# Designing a nanobody against an ester cyclase

How does a binder grip a surface that mixes aromatic rings, acidic side chains and exposed backbone? Rings offer nonpolar area to bury, while polar groups give up their water at a cost unless a well-placed partner replaces it. This site on an ester cyclase from a Chloroflexota bacterium poses both problems at once.

Target sequence: MDLFIRQLVDAWNSHDFDQITLLYDADYRGYDVALARPQQGIADLHYTLAVYWQAFPDLHFTAEQFVFDGEQLALFWRATGTHRGTFLHIPATGHTIEVHGAAHHRLRNRKIVQSLYVWDTAGLLRSLKLLPELST

Starting nanobody: QVQLQESGGGLVQAGGSLRLSCAASGTSSSFPRMGWYRQAPGKEREFVATIYYLGGTNYADSVKGRFTISRDNAKNTVYLQMNSLKPEDTAVYYCAVSSSSRGPMRYWGQGTQVTVSS

Backbone model:
């Protein structure tokens, strides 16, 4: 696995603002399909991380597939966690989650300057028992 | 290099109030956790309160309902409002912060003395 990808996943799993910030450009812009507003700069990155970490204190990412040319990274991941805090106005349910997603990152000088996160929000809500499974 | 500066300690009568402040400097980084601990003479340091980046709080049972922790993320500052003070609250109060949302606190202040007289 490319050294940068390992560093990124380790930083995400550290739940540590400093470790994550080392890998992001000061002019970072982030887009997450689950969130209404894009992230502008490091302060918004930290806010977004706090939203997820508050809800899932044990949130853990595993890299499954990637395409990386040094400038752009497409990273396919699996995330696990336990819903122990409020998530976007949803009180803690105690349920575990396992969801898949992908991120596209654009790099500049080995730092992420732009990200798009696309992940199975509906699967998360089904895991929390807030959406029904489709009938068979 | 993170530096923590506590202020607001002092001598107060039982039933009184004090407000502690602690500003972090030497970094532009944010802290997912900030908190207060205290150590009375002859005792081990004990947890008082923590506050998370989004405002979630946790308190020791001995201070619940009397103490309120708050933070100002723009100033990297954490506060402890202490009301209805008792002689058993007498201790050196330490500010602590971490760059991680879990695990032990990383940075500690020098402490500020709080003395509650009967």
């Amino acid at each position: 696995m490319d050294l940068f990808i390992r560093q990124l996943v380790d930083a995400w799993n550290s739940h540590d603002f400093d470790q994550i910030t080392l890998l992001y450009d000061a002019d970072y812009r982030g887009y997450d399909v689950a969130l209404a507003r894009p992230q502008q700069g490091i302060a918004d990155l930290h806010y977004t991380l706090a939203v997820y970490w508050q809800a899932f204190p044990d949130l853990h990412f595993t890299a499954e597939q990637f395409v990386f040319d040094g400038e752009q990274l497409a990273l396919f991941w699996r995330a696990t966690g336990t819903h122990r805090g409020t998530f976007l106005h949803i009180p803690a349910t105690g349920h575990t989650i396992e969801v898949h997603g992908a991120a596209h990152h654009r790099l500049r000088n080995r730092k992420i300057v732009q990200s798009l996160y696309v992940w199975d929000t509906a699967g998360l809500l089904r895991s929390l028992k807030l959406l029904p499974e489709l009938s068979t | 290099q993170v530096q923590l500066q506590e202020s607001g300690g002092g001598l107060v009568q039982a039933g009184g109030s004090l407000r502690l402040s602690c500003a972090a400097s030497g970094t532009s980084s944010s802290f997912p956790r900030m908190g207060w601990y205290r150590q009375a003479p002859g005792k081990e340091r004990e947890f008082v309160a923590t506050i998370y980046y989004l405002g979630g709080t946790n308190y020791a049972d001995s201070v619940k309902g009397r103490f309120t922790i708050s933070r100002d993320n723009a100033k990297n500052t954490v506060y402890l409002q202490m009301n209805s003070l008792k002689p058993e609250d007498t201790a050196v109060y330490y500010c602590a912060v971490s760059s991680s949302s879990r695990g032990p606190m990383r940075y500690w202040g020098q402490g500020t003395q709080v003395t509650v007289s009967s």

Residues are numbered sequentially along each chain, with no antibody scheme. All structures and effects on binding here are a model's plausible estimates, and none has been measured.

The site spans the target's loop residues H15 and D16, helical F17 and D18 beside them, and a helical face from H46 to Q54. Each variant is compared with the parent sequence, the best design up to that point.

## Y53->L, S99->T and R106->I

The binder's Y53, in CDR2, lies against target F17, Y47 and A50. In CDR3, S99 hydrogen-bonds to target D16, pairs backbones with F17 and touches D18, while R106 forms a salt bridge with D16.

Predicted affinity is much lower, and the parent stays. The model cannot place the variant reliably. Losing a ring, branching a small side chain and removing a charge could each contribute.

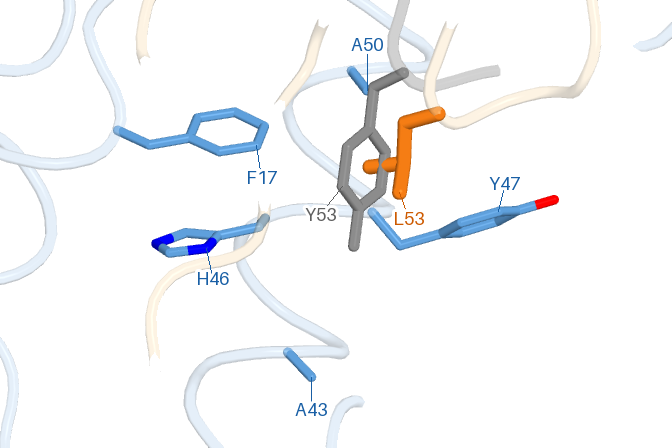
Y53->L near target F17, Y47 and A50, with the old side chain gray, the new one orange and target residues blue. Only one of the repeated predictions is pictured each time, with dashes for its possible hydrogen bonds; the discussion ignores those that don't recur across predictions.

## S29->T and S100->D

CDR1's S29 hydrogen-bonds to target D18. CDR3's S100 bonds to the backbone of target H15 and rests on D16.

The pair is computed to be strongly unfavorable and is dropped. No dependable pose emerges. An aspartate beside target D16 may be repelled, and threonine may crowd position 29, but the effects cannot be separated.

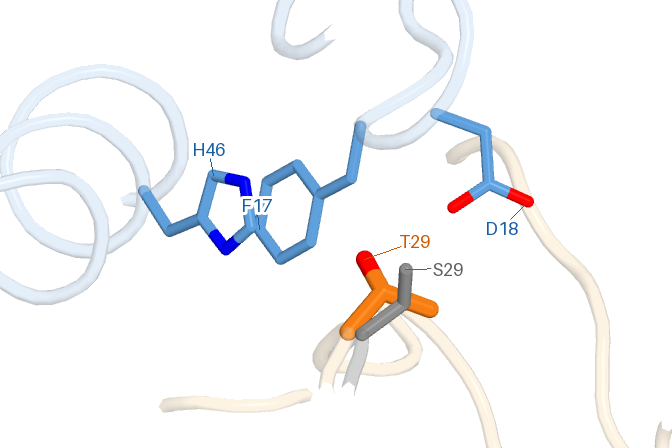
S29->T, laid onto the parent's pose, near target F17, D18 and H46.

## S29->R

Here only the serine that bonds to target D18 changes.

By the model, this variant is less likely to bind, so S29 stays. Its placement is uncertain. Arginine could in principle pair with the aspartate, but its length may be awkward where a short hydroxyl already reaches.

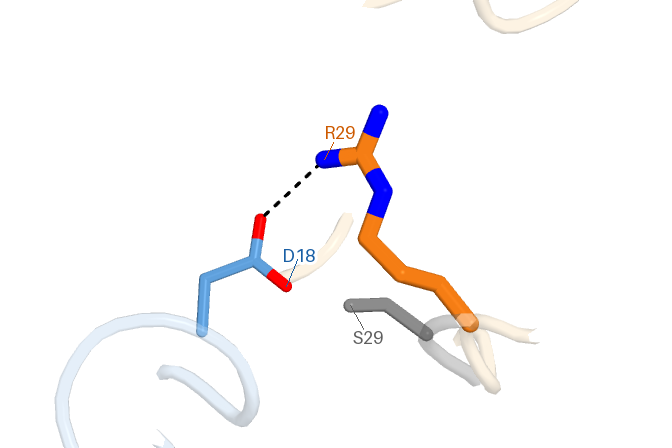
S29->R beside target D18.

## R102->K

CDR3's R102 hydrogen-bonds to the target backbone at N13 and P57 and leans on H15.

Predicted affinity is essentially unchanged, and the parent is retained. Lysine keeps the H15 contact without the hydrogen bonds, suggesting that those bonds add little beyond what water would supply.

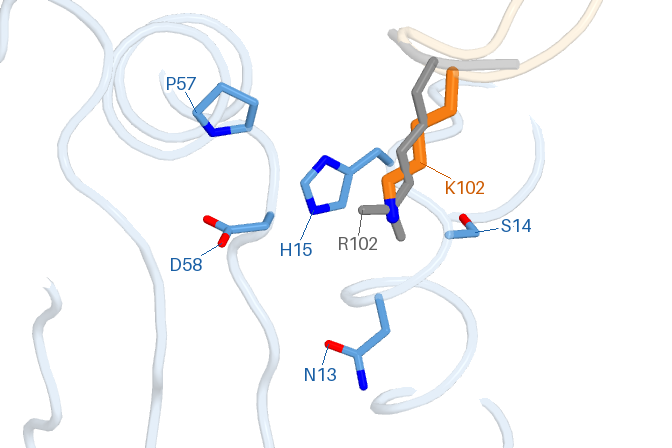
R102->K near target N13, H15 and P57.

## F31->S, Y53->F and L54->T

CDR1's F31 only grazes target F17. Y53 covers target F17, Y47 and A50, and its CDR2 neighbor L54 sits on Y47, A50, V51 and Q54.

The model finds this variant far less likely to bind, and it is set aside. There is no trustworthy pose. Threonine may cover the largely nonpolar helix face poorly, though losing the F31 ring or the Y53 hydroxyl could also matter.

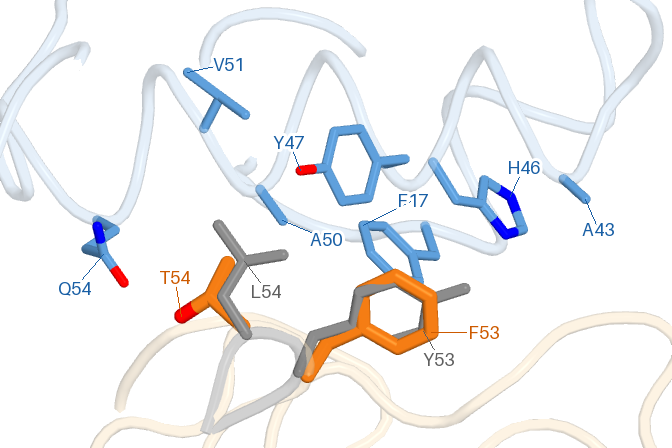
L54->T and Y53->F, laid onto the parent's pose, near target F17, Y47, A50, V51 and Q54.

## P32->R

In CDR1, P32 rests against target F17.

The edit is computed to be strongly favorable, and this variant becomes the parent sequence. R32 keeps F17, reaches target W53 and hydrogen-bonds to the H15 backbone. Binder S29 gains a bond to target T21, while S100 and S101 lose their bonds to H15 and R102 its bond to N13.

The gain may come from arginine's reach or from removing proline, whose ring restricts the loop's backbone. This variant cannot distinguish the two.

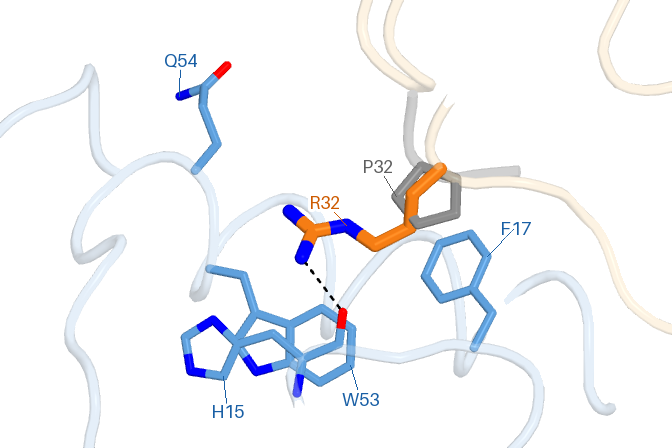
P32->R near target H15, F17 and W53.

## S29->G and S30->T

Binder S29 now hydrogen-bonds to target D18 and T21, and its CDR1 neighbor S30 touches F17.

Predicted affinity falls sharply, so both serines remain. T30 still meets F17, but G29 makes no lasting contact. Losing the hydroxyl at 29 is a plausible cause, although the edit at 30 may share responsibility.

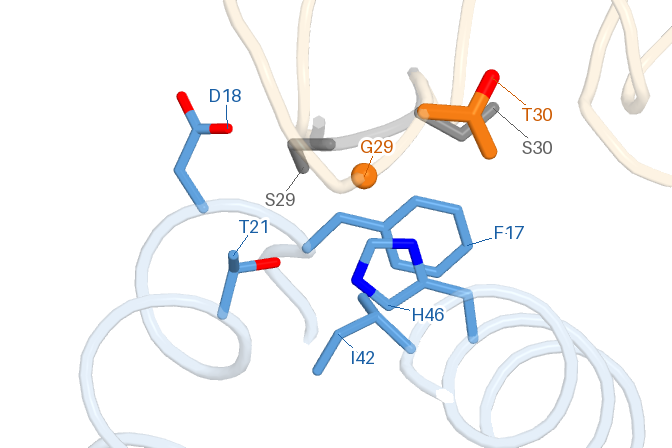
S30->T and S29->G near target F17, D18, T21 and H46.

## S99->F

In this parent, S99 hydrogen-bonds to both target D16 and D18 and pairs its backbone with F17.

Phenylalanine is computed to be highly unfavorable and is not kept. The model settles on no clear pose. A bulky ring offers the carboxylates no hydrogen bond donor and probably obstructs the close approach of the two backbones.

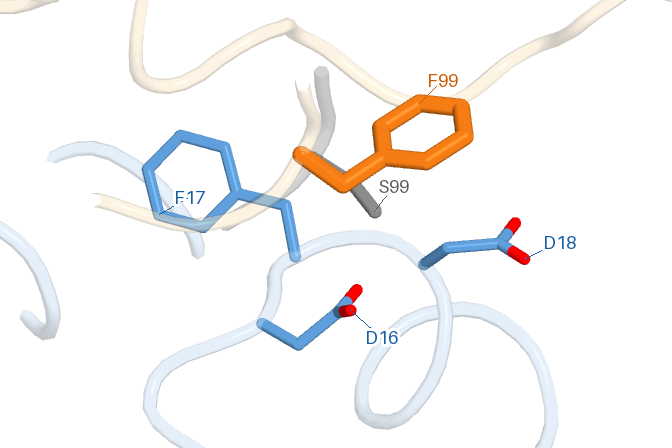
S99->F beside target D16, F17 and D18.

## L54->I and S101->Y

L54 lies across target Y47, A50, V51 and Q54, while CDR3's S101 just brushes H15.

Binding is much less likely by the model, leaving the parent in place. No pose is well supported. Isoleucine branches closer to the backbone than leucine and may fit the helix poorly, or tyrosine may crowd CDR3.

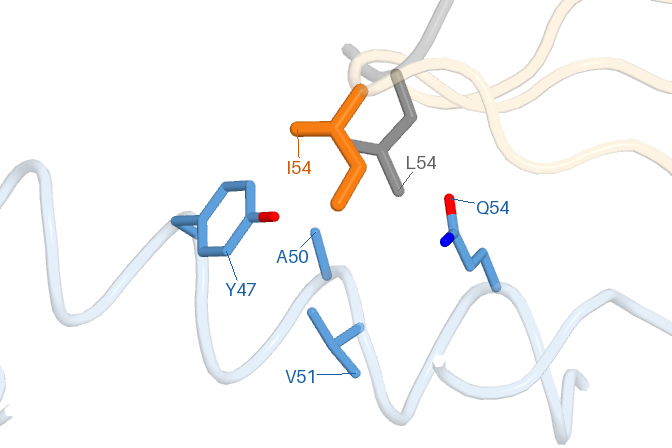
L54->I near target Y47, A50, V51 and Q54.

## L54->F and S101->R

The same positions change: L54 on the target's helix face and S101 at the edge of H15.

Predicted affinity is higher, and both edits enter the parent sequence. F54 covers the same residues as leucine, R101 has no persistent target contact, and binder S30 gains packing against target H46. A broader nonpolar side chain or an added positive charge near an acidic site might help, but the contacts do not settle it.

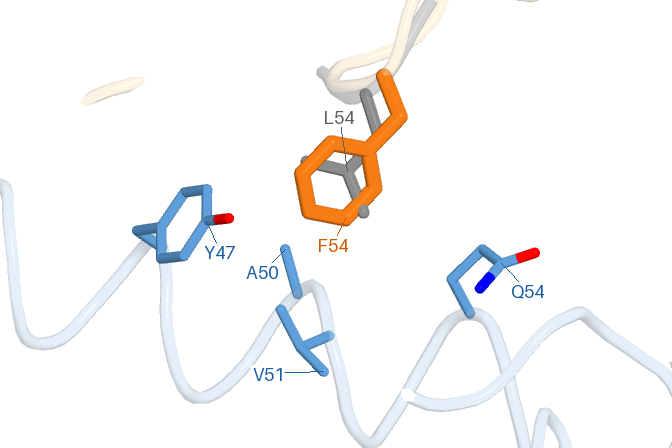
L54->F against target Y47, A50, V51 and Q54.

## Y53->K, F54->V and Y107->N

Y53 and F54 together cover target F17 and the helix from Y47 to Q54. CDR3's Y107 hydrogen-bonds to target D18.

This combination is computed to be very unfavorable and goes no further. The model gives no reliable complex. Lysine and valine probably make a poor substitute for two rings, and the shorter asparagine may not reach D18.

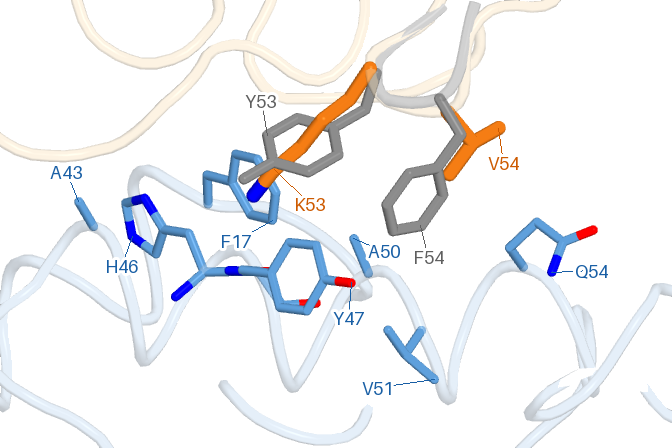
F54->V and Y53->K, laid onto the parent's pose, near target F17, Y47, A50, V51 and Q54.

## R32->A, F54->L and R102->H

R32 bonds to the target's H15 backbone and touches F17 and W53. F54 sits on the helix face, and R102 now has no steady partner.

The variant is more likely to bind, by the model, and takes over as the parent sequence. A32 keeps F17, L54 keeps the helix contacts and H102 rests on target H15. Binder R101 now pairs backbones with H15, and S100 touches D16. S30 trades a backbone bond to target H46 for a side-chain bond, while S99 loses packing on F17 and R106 loses a salt bridge with D18.

A smaller residue at 32 may let CDR3 return to H15, though no single edit can be credited. Since alanine also serves, the earlier gain at 32 may owe more to removing proline than to adding arginine.

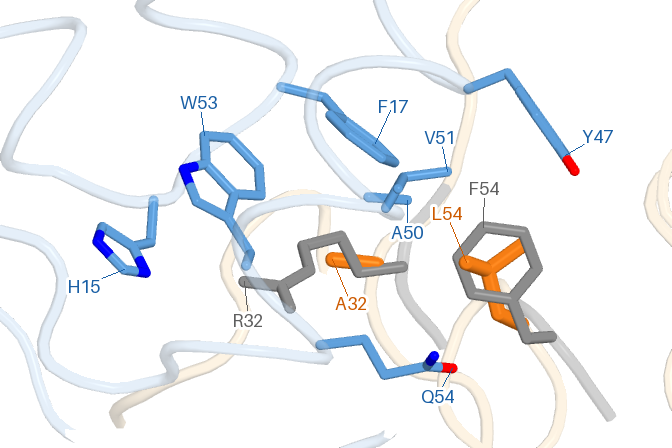
F54->L and R32->A near target H15, F17, Y47, A50, V51 and W53.

## S99->P

S99 still bonds to target D16 and D18 through its side chain and to F17 through its backbone.

With proline, predicted affinity is lower, so serine is retained. P99 preserves the F17 backbone bond and packing on D18, and binder R106 regains its salt bridge with D18. The hydroxyl's bonds disappear, which likely explains the cost.

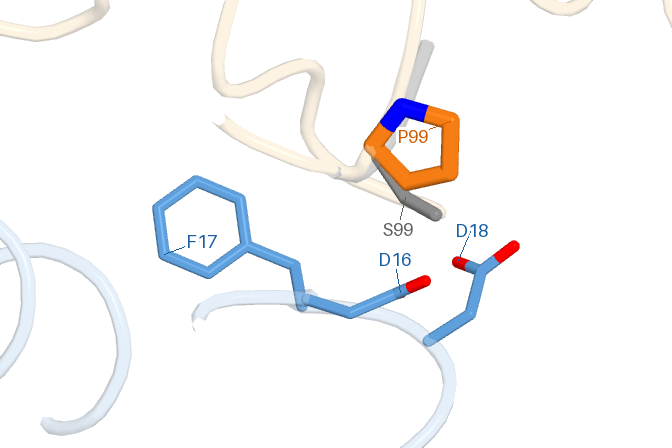
S99->P beside target D16, F17 and D18.

## Y53->V and S99->V

These edits replace the ring on target F17, Y47 and A50 and the serine between D16 and D18.

Together they are computed to be severely unfavorable, and neither is adopted. The pose is unresolved. Valine offers less surface than tyrosine and lacks serine's hydroxyl, so both regions may suffer.

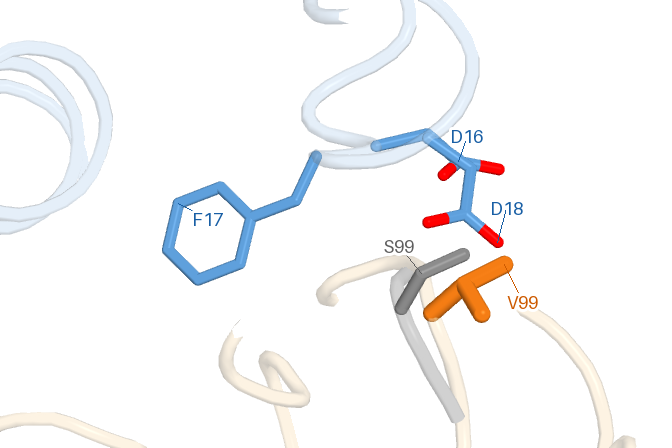
S99->V, laid onto the parent's pose, beside target D16, F17 and D18.

## F31->K and H102->M

Binder F31 has only marginal contact with target F17, and H102 lies against H15.

Predicted affinity is far lower, and the parent stands. The model finds no convincing pose, and such modest contacts do not explain the drop. F31 may support the shape of CDR1, but it is never edited alone.

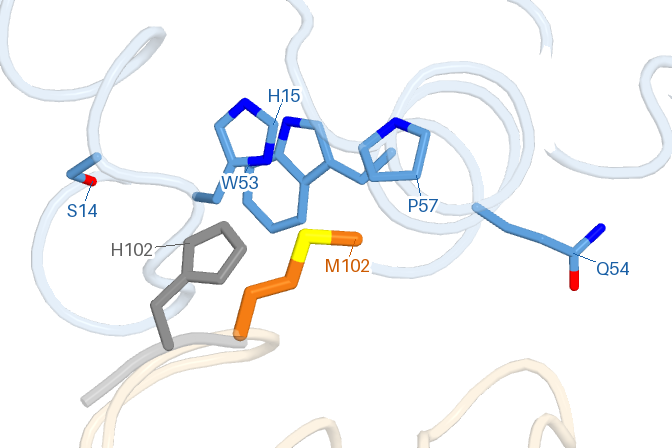
H102->M, laid onto the parent's pose, near target H15, W53 and P57.

## What this target wants from a binder

The best design overall comes from R32->A, F54->L and R102->H: QVQLQESGGGLVQAGGSLRLSCAASGTSSSFARMGWYRQAPGKEREFVATIYYLGGTNYADSVKGRFTISRDNAKNTVYLQMNSLKPEDTAVYYCAVSSSRHGPMRYWGQGTQVTVSS

Its net edits from the start are P32->A, S101->R and R102->H. Its predicted affinity is much higher, and its interface is modelled with confidence.

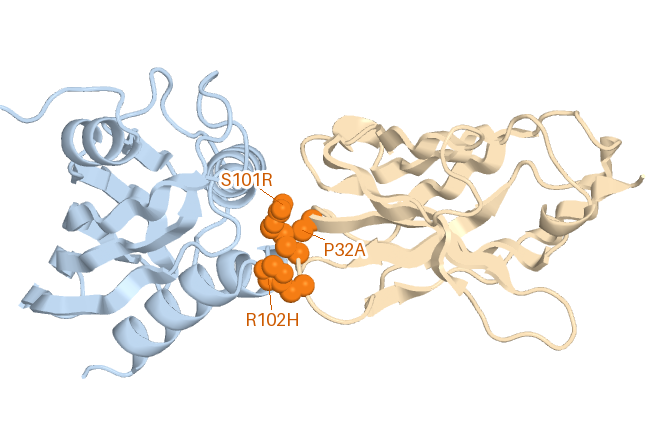
The final complex, with the target pale blue, the binder pale orange and side chains that differ from the start as orange spheres.

The predictions favor small hydroxyl side chains at the target's acidic residues: binder S99 between D16 and D18, and S29 at D18. Single edits support both choices. Binder S30 adds a hydrogen bond to target H46.

Over target F17 and the helix face, they favor Y53 with leucine or phenylalanine at 54, although these positions change only in combinations. Position 32 does well with arginine or alanine against F17. Target H15 takes backbone pairing from binder R101, which also touches W53, and packing from H102, at a position that tolerates some variety.

The predictions argue against proline at 32 and against replacing serine at 29 or 99. More tentatively, they disfavor losing F31 or Y53, side chains branched near the backbone at 54, and negative charge beside target D16.